# Designing a minibinder for phosphoglycolate phosphatase

The target is phosphoglycolate phosphatase from Pseudomonadota, possibly a single domain of it.

Target sequence: MVQPGPRRLRRLSGPDGQGRLTRANAEDGSGIRLVVLDFDGTLADSYPWFRGVLNGVADRYGFRRVEAGEEDGLRRLSAREIVAHLGIPTWKLPLVARHMRWLAARDAASIPLFSGVGAMLKALDERGIRLFVLSSNAEATVRAVLGPNAARIERFACGTSLSGKAGRLRRLIRASGLPADRVLAVGDETRDHDAARRAGCAFGAAVWGYTRREALAALAPDHLFERPDDIAGALVPVPG

Starting binder, 77 residues: MLKFEKLFKKFNTDNKKFFEEADKLYDEYKKEGKAKEFLRLISKVAAKYFYNQFDGKYYPFDDEDIEIEEILLLEDE

The site centres on a helical stretch of the target carrying W91, L95, R98 and W102, flanked by R60, Y61, R80 and a loop around T160. All substitutions are in the binder. Every binding verdict comes from assessing a predicted structure, so neither structures nor outcomes are measured.

## The central helix and its flanks

Binder F11 contacts target R60 and Y61, Y26 meets target W91, and E70 meets target S163. True or false: F11H+Y26I+E70Q is predicted to bind less tightly than the starting design.

Result: True, far less tightly. No reliable binding arrangement emerges, so contacts cannot explain the loss.

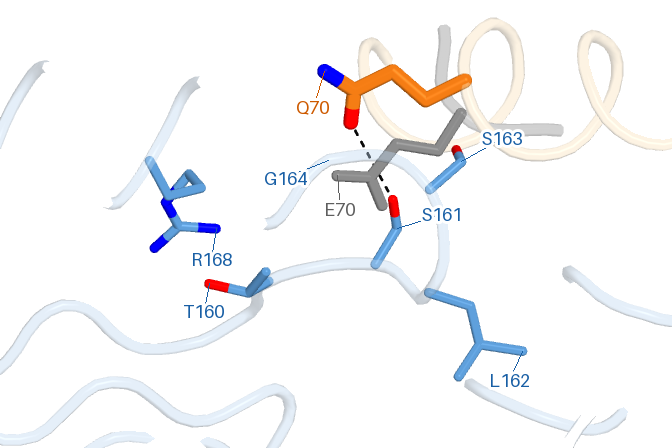
E70Q near target T160, S163 and R168, with the old side chain gray, the new one orange and target residues blue. Dashes in these pictures mark polar contacts in a single prediction; some don't hold up in repeat predictions, and the text doesn't count them.

Binder F18 touches target L95, F50 lies against target R98, H99 and W102, and F54 against target W102 and A105. Is F18L+F50Y+F54Y a better, worse or equivalent binder?

Result: Predicted worse. L18 has no stable partner, Y50 instead hydrogen-bonds to target R60, and Y54 keeps only W102. Reduced packing along the central helix may be responsible.

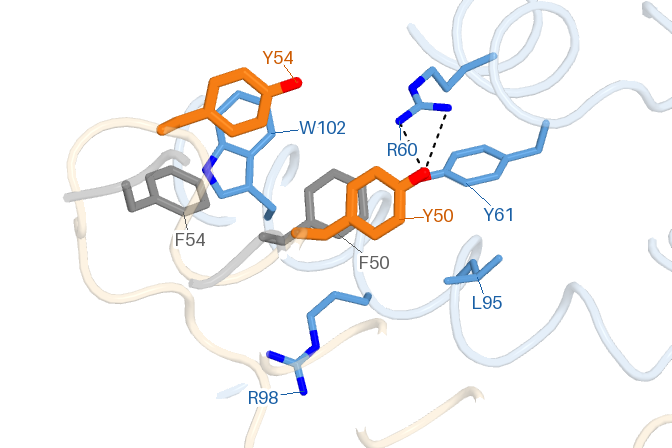
F50Y+F54Y near target R60, R98 and W102, with the old binder overlaid on the new pose.

Binder I71, in helix 4, nestles against target T90, L93 and P94. What is I71S likely to do to binding?

Result: Likely diminish it. Serine loses those contacts, the binder shifts, and its E75 no longer hydrogen-bonds to target T90. This patch seems to need a larger, nonpolar side chain.

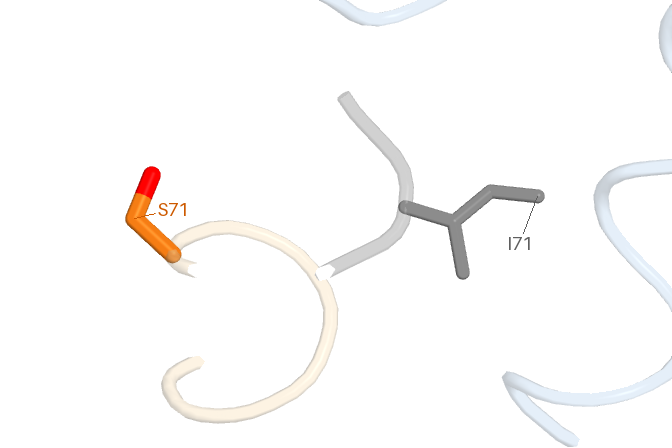
I71S, with the old binder overlaid on the new pose and no target residue close enough to draw.

Binder Y26, E70 and L74 touch target W91, S163 and R80, respectively. How would Y26R+E70D+L74P change the interaction?

Result: It is predicted to weaken. In a shifted pose, R26 still meets W91, D70 forms a salt bridge with target R191, and P74 grazes target T90. Proline may disturb helix 4, though its effect is not isolated.

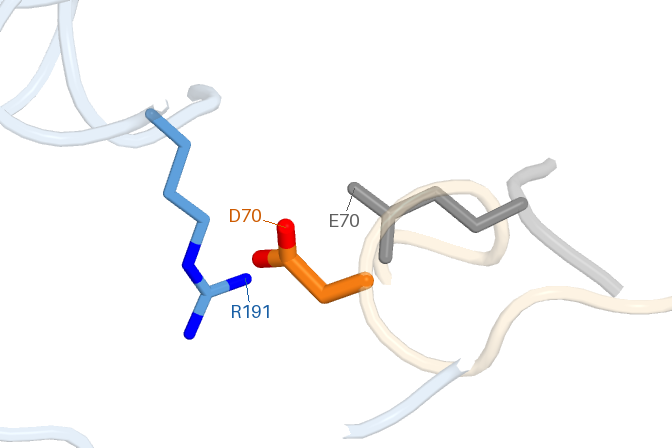
E70D near target R191, with the old binder overlaid on the new pose.

Binder F8 touches target L95, E67 pairs with target R98 and touches T160, and L74 meets target R80. Is F8N+E67K+L74E predicted to be the better binder?

Result: No, predicted far worse. The binder sits differently, with K67 against target L162 and neither N8 nor E74 engaged. Reversing the charge facing R98 plausibly contributes.

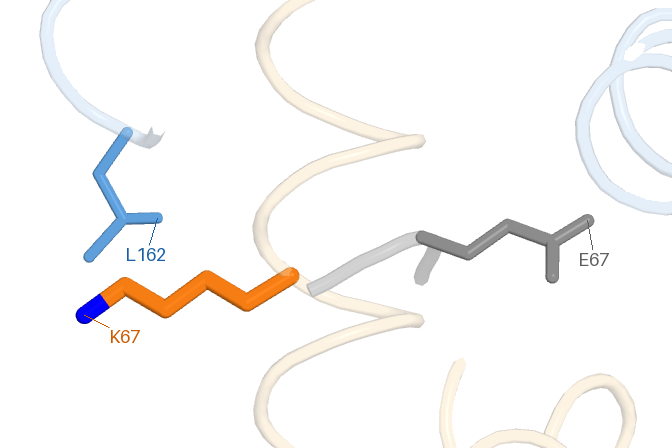
E67K near target L162, with the old binder overlaid on the new pose.

## Around target W102

Binder F54, in helix 3, rests on target W102 and A105. How would F54Q change the interaction?

Result: It likely wouldn't change it much, and the starting design remains the running best. Glutamine still reaches W102, suggesting that a ring is not essential here.

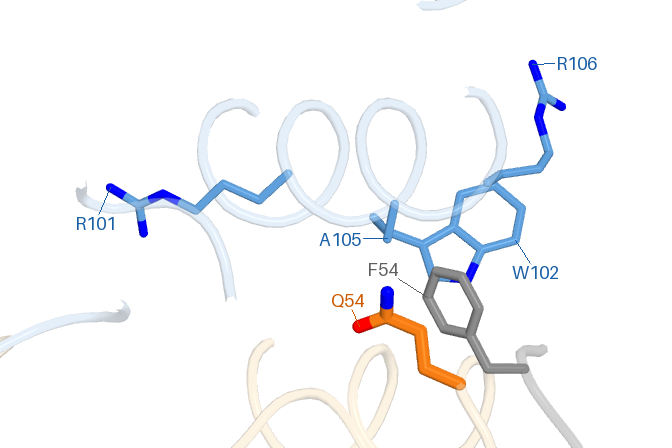
F54Q among target R101, W102, A105 and R106.

Tyrosine adds a hydroxyl to that same ring beside target W102 and A105. True or false: F54Y binds less tightly than the running best.

Result: False; it is predicted to bind more tightly and becomes the running best. Y54 lies against target R101 and W102. A ring with a polar tip may suit this mix of charged and aromatic neighbours. The earlier loss with F18L+F50Y+F54Y therefore probably involves the other substitutions.

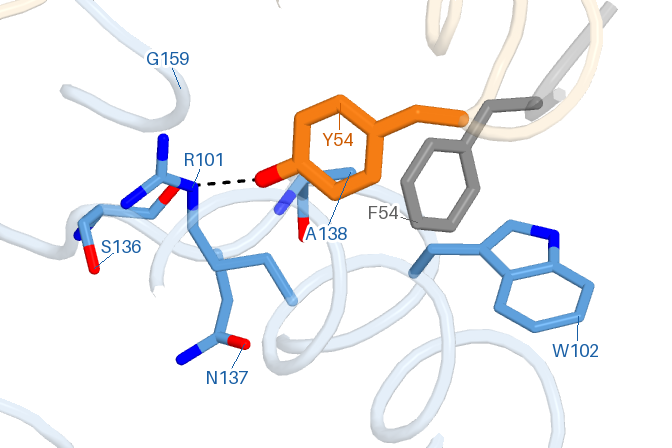
F54Y near target R101, W102 and S136, with the old binder overlaid on the new pose.

## Target R60, W91 and their surroundings

Binder F11 contacts target Y61 and R60, hydrogen-bonding to the latter through its backbone. I42 sits against target W91, P94 and L95, while E64 grazes target T160. Is F11Y+I42F+E64I better, worse or equivalent?

Result: A far worse binder, by prediction. The pose moves, Y11 and I64 lack lasting contacts, and F42 keeps W91 and L95 but loses P94. The bulkier side chains may fit poorly.

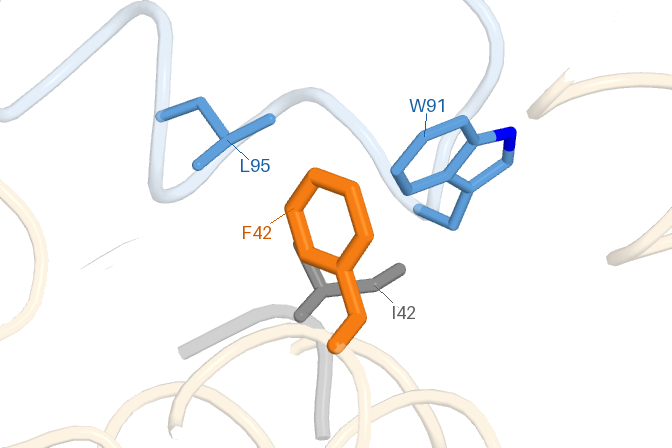
I42F near target W91 and L95, with the old binder overlaid on the new pose.

Binder F11 meets target R60 and Y61, A46 touches target L95, and D62 brushes target T160 and S161. What is F11Y+A46S+D62N likely to do to binding?

Result: Likely diminish it greatly. S46 keeps L95 and N62 skims T160, but the binder shifts and Y11 again disengages. That casts suspicion on F11Y without isolating it.

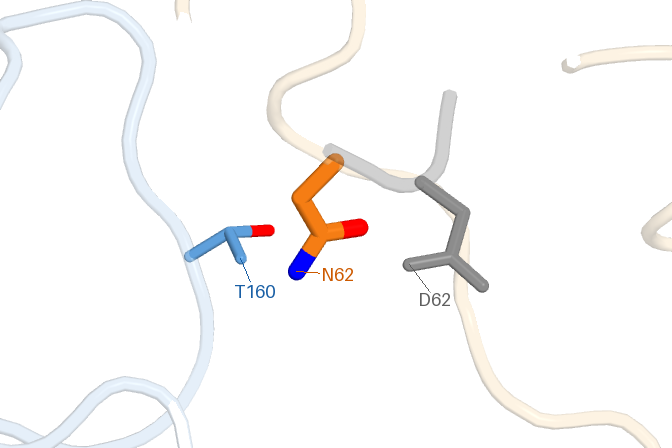
D62N near target T160, with the old binder overlaid on the new pose.

Binder F19, D23 and L39 surround target W91, with D23 hydrogen-bonding to it and F19 also reaching target Y61 and K92. Is F19Y+D23N+L39Q predicted to be the better binder?

Result: No, predicted far worse. Its placement is too uncertain to interpret, so disrupted packing around W91 is only a guess.

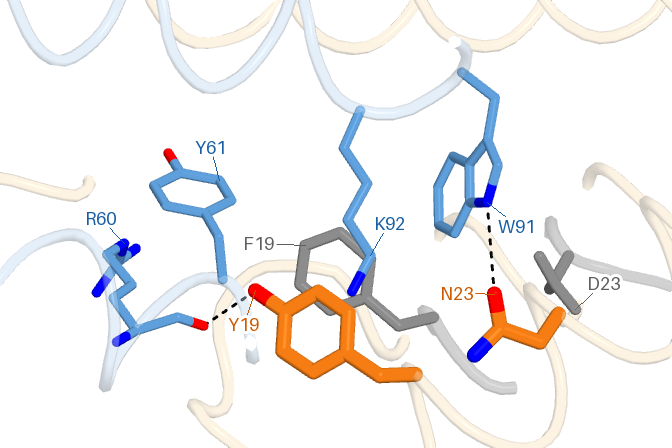
F19Y+D23N near target R60, Y61, W91 and K92.

Binder F50 spans target R98, H99 and W102. D55 lightly contacts target A138 through A140, and E64 grazes target T160. How would F50H+D55I+E64Y change the interaction?

Result: It is expected to weaken sharply. H50 keeps R98 and H99 but loses W102, which I55 now touches, and Y64 brushes R98. Smaller, more polar histidine may cover this surface less well.

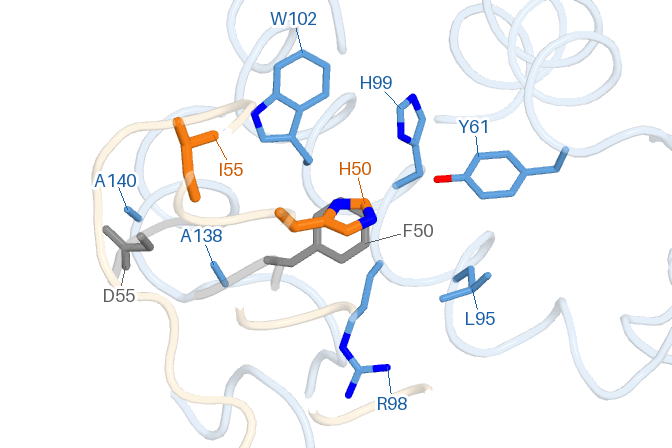
F50H+D55I near target R98, H99, W102 and A140.

Binder F11 meets target R60 and Y61, F19 meets target Y61, W91 and K92, and L74 meets target R80 and T90. Is F11M+F19Y+L74M better, worse or equivalent?

Result: Predicted worse. Y19 retains its partners and M74 touches target R80 and V83, but M11 only skims target L95. Losing the contacts at position 11 is a plausible cause.

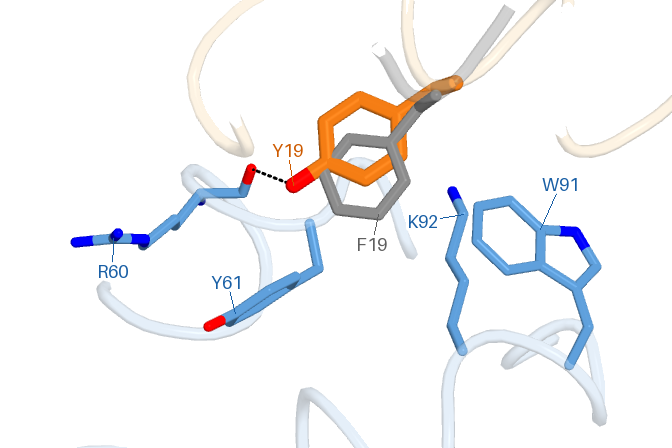
F19Y among target R60, Y61, W91 and K92.

Binder Y26 rests on target W91, S43 brushes target P94 and R98, and E64 grazes target T160. What is Y26H+S43W+E64T likely to do to binding?

Result: Likely diminish it substantially. H26 and T64 keep their partners and W43 presses on P94, but the binder shifts, losing F11's hydrogen bond to target R60. Tryptophan may be too bulky at position 43.

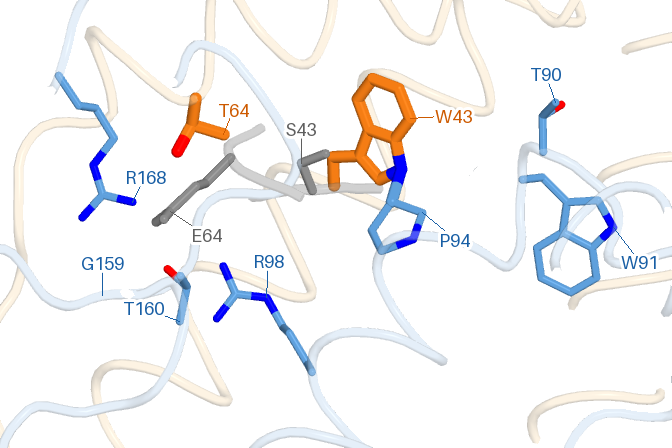
S43W+E64T near target W91, P94, R98 and T160.

Binder F19 touches target Y61, W91 and K92, Y26 also meets W91, and I66 has no regular partner. Is F19L+Y26W+I66E predicted to be the better binder?

Result: Yes, predicted better, and all three substitutions join the running best. L19 keeps only Y61, W26 lies against W91, and E66 lightly contacts target S163, G164, G167 and R171. A broader ring beside W91 or an acid near R171 could explain the gain.

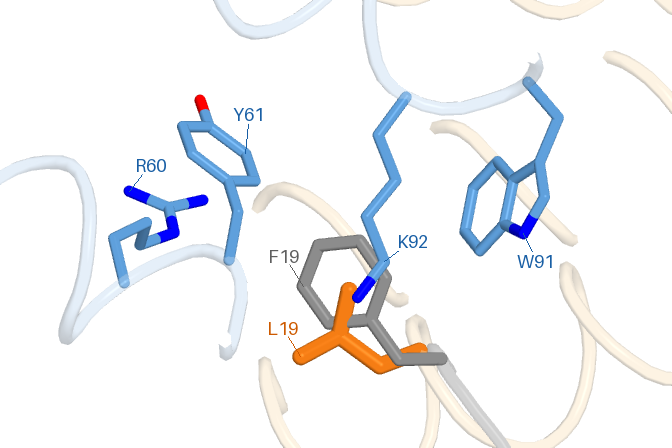
F19L near target R60, Y61, W91 and K92.

## The binder's loop

Binder Y58 contacts target R98 and R101, hydrogen-bonding to the latter. D62 grazes target G159, and E77 forms a salt bridge with target R80. How would Y58F+D62E+E77R change the interaction?

Result: It is predicted to strengthen, making this variant the running best. F58 keeps only R98 and R77 disengages, but E62 gains a backbone-to-backbone hydrogen bond with G159 and a salt bridge to target R168. Binder D63 also gains a hydrogen bond to the backbone of target S161. Glutamate's longer reach may help seat the loop, though no variant tests it alone.

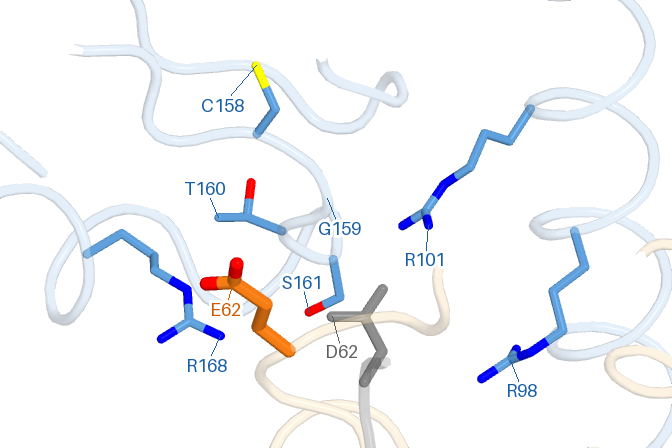
D62E near target G159, T160, S161 and R168.

Binder F38 touches target W91, F58 meets target R98, and F61 nestles among target A97, R98, R101, T160 and S161. True or false: F38I+F58W+F61W binds less tightly than the running best.

Result: True; predicted binding is far weaker. The binder moves and all three positions lose stable contact. The loop may lack room for tryptophans, and isoleucine may fall short of W91.

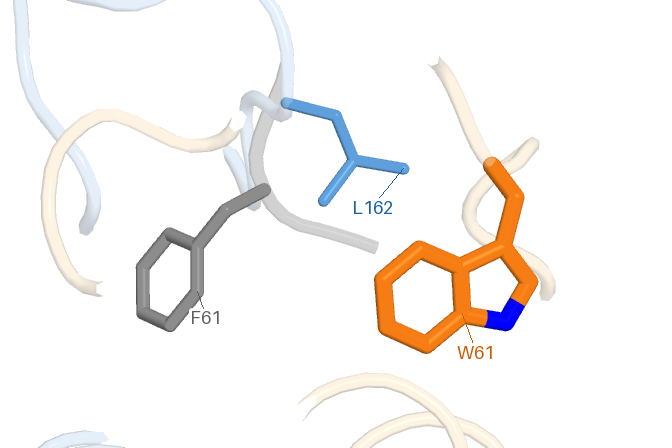
F61W near target L162, with the old binder overlaid on the new pose.

## The whole interface

The overall best design carries F19L+Y26W+F54Y+Y58F+D62E+I66E+E77R. It is predicted to bind far better than the start, with a confidently modelled interface.

Final sequence: MLKFEKLFKKFNTDNKKFLEEADKLWDEYKKEGKAKEFLRLISKVAAKYFYNQYDGKFYPFEDEDEEIEEILLLEDR

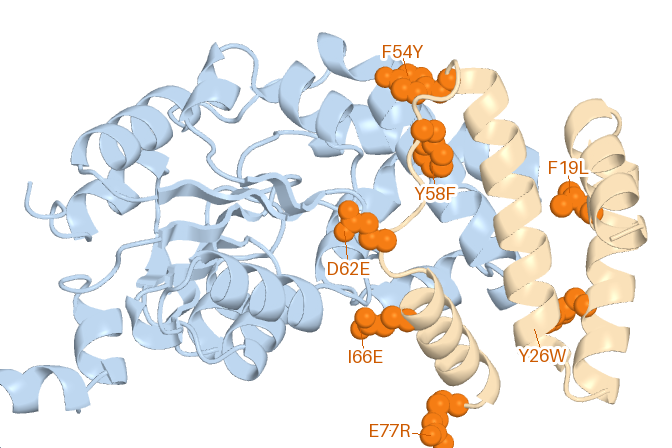
The final complex, with the target pale blue, the binder pale orange and substituted side chains as orange spheres.

The predictions favor a largely nonpolar face against target T90 through L95: aromatic rings at binder positions 26 and 38, aliphatic side chains at 39, 42 and 71, and D23 hydrogen-bonding to target W91. They also favor phenylalanine at binder position 11 against target R60 and Y61, and binder F50 and Y54 beside target W102. In the loop and helix 4, they favor phenylalanine at 58 and 61, with glutamates at 62 and 67 facing target R168 and R98.

They argue against serine at binder position 71. More tentatively, because these substitutions come in groups, they discourage replacing F11 or F50, enlarging 42, 43, 58 or 61, reversing the charge at 67, and putting proline into helix 4.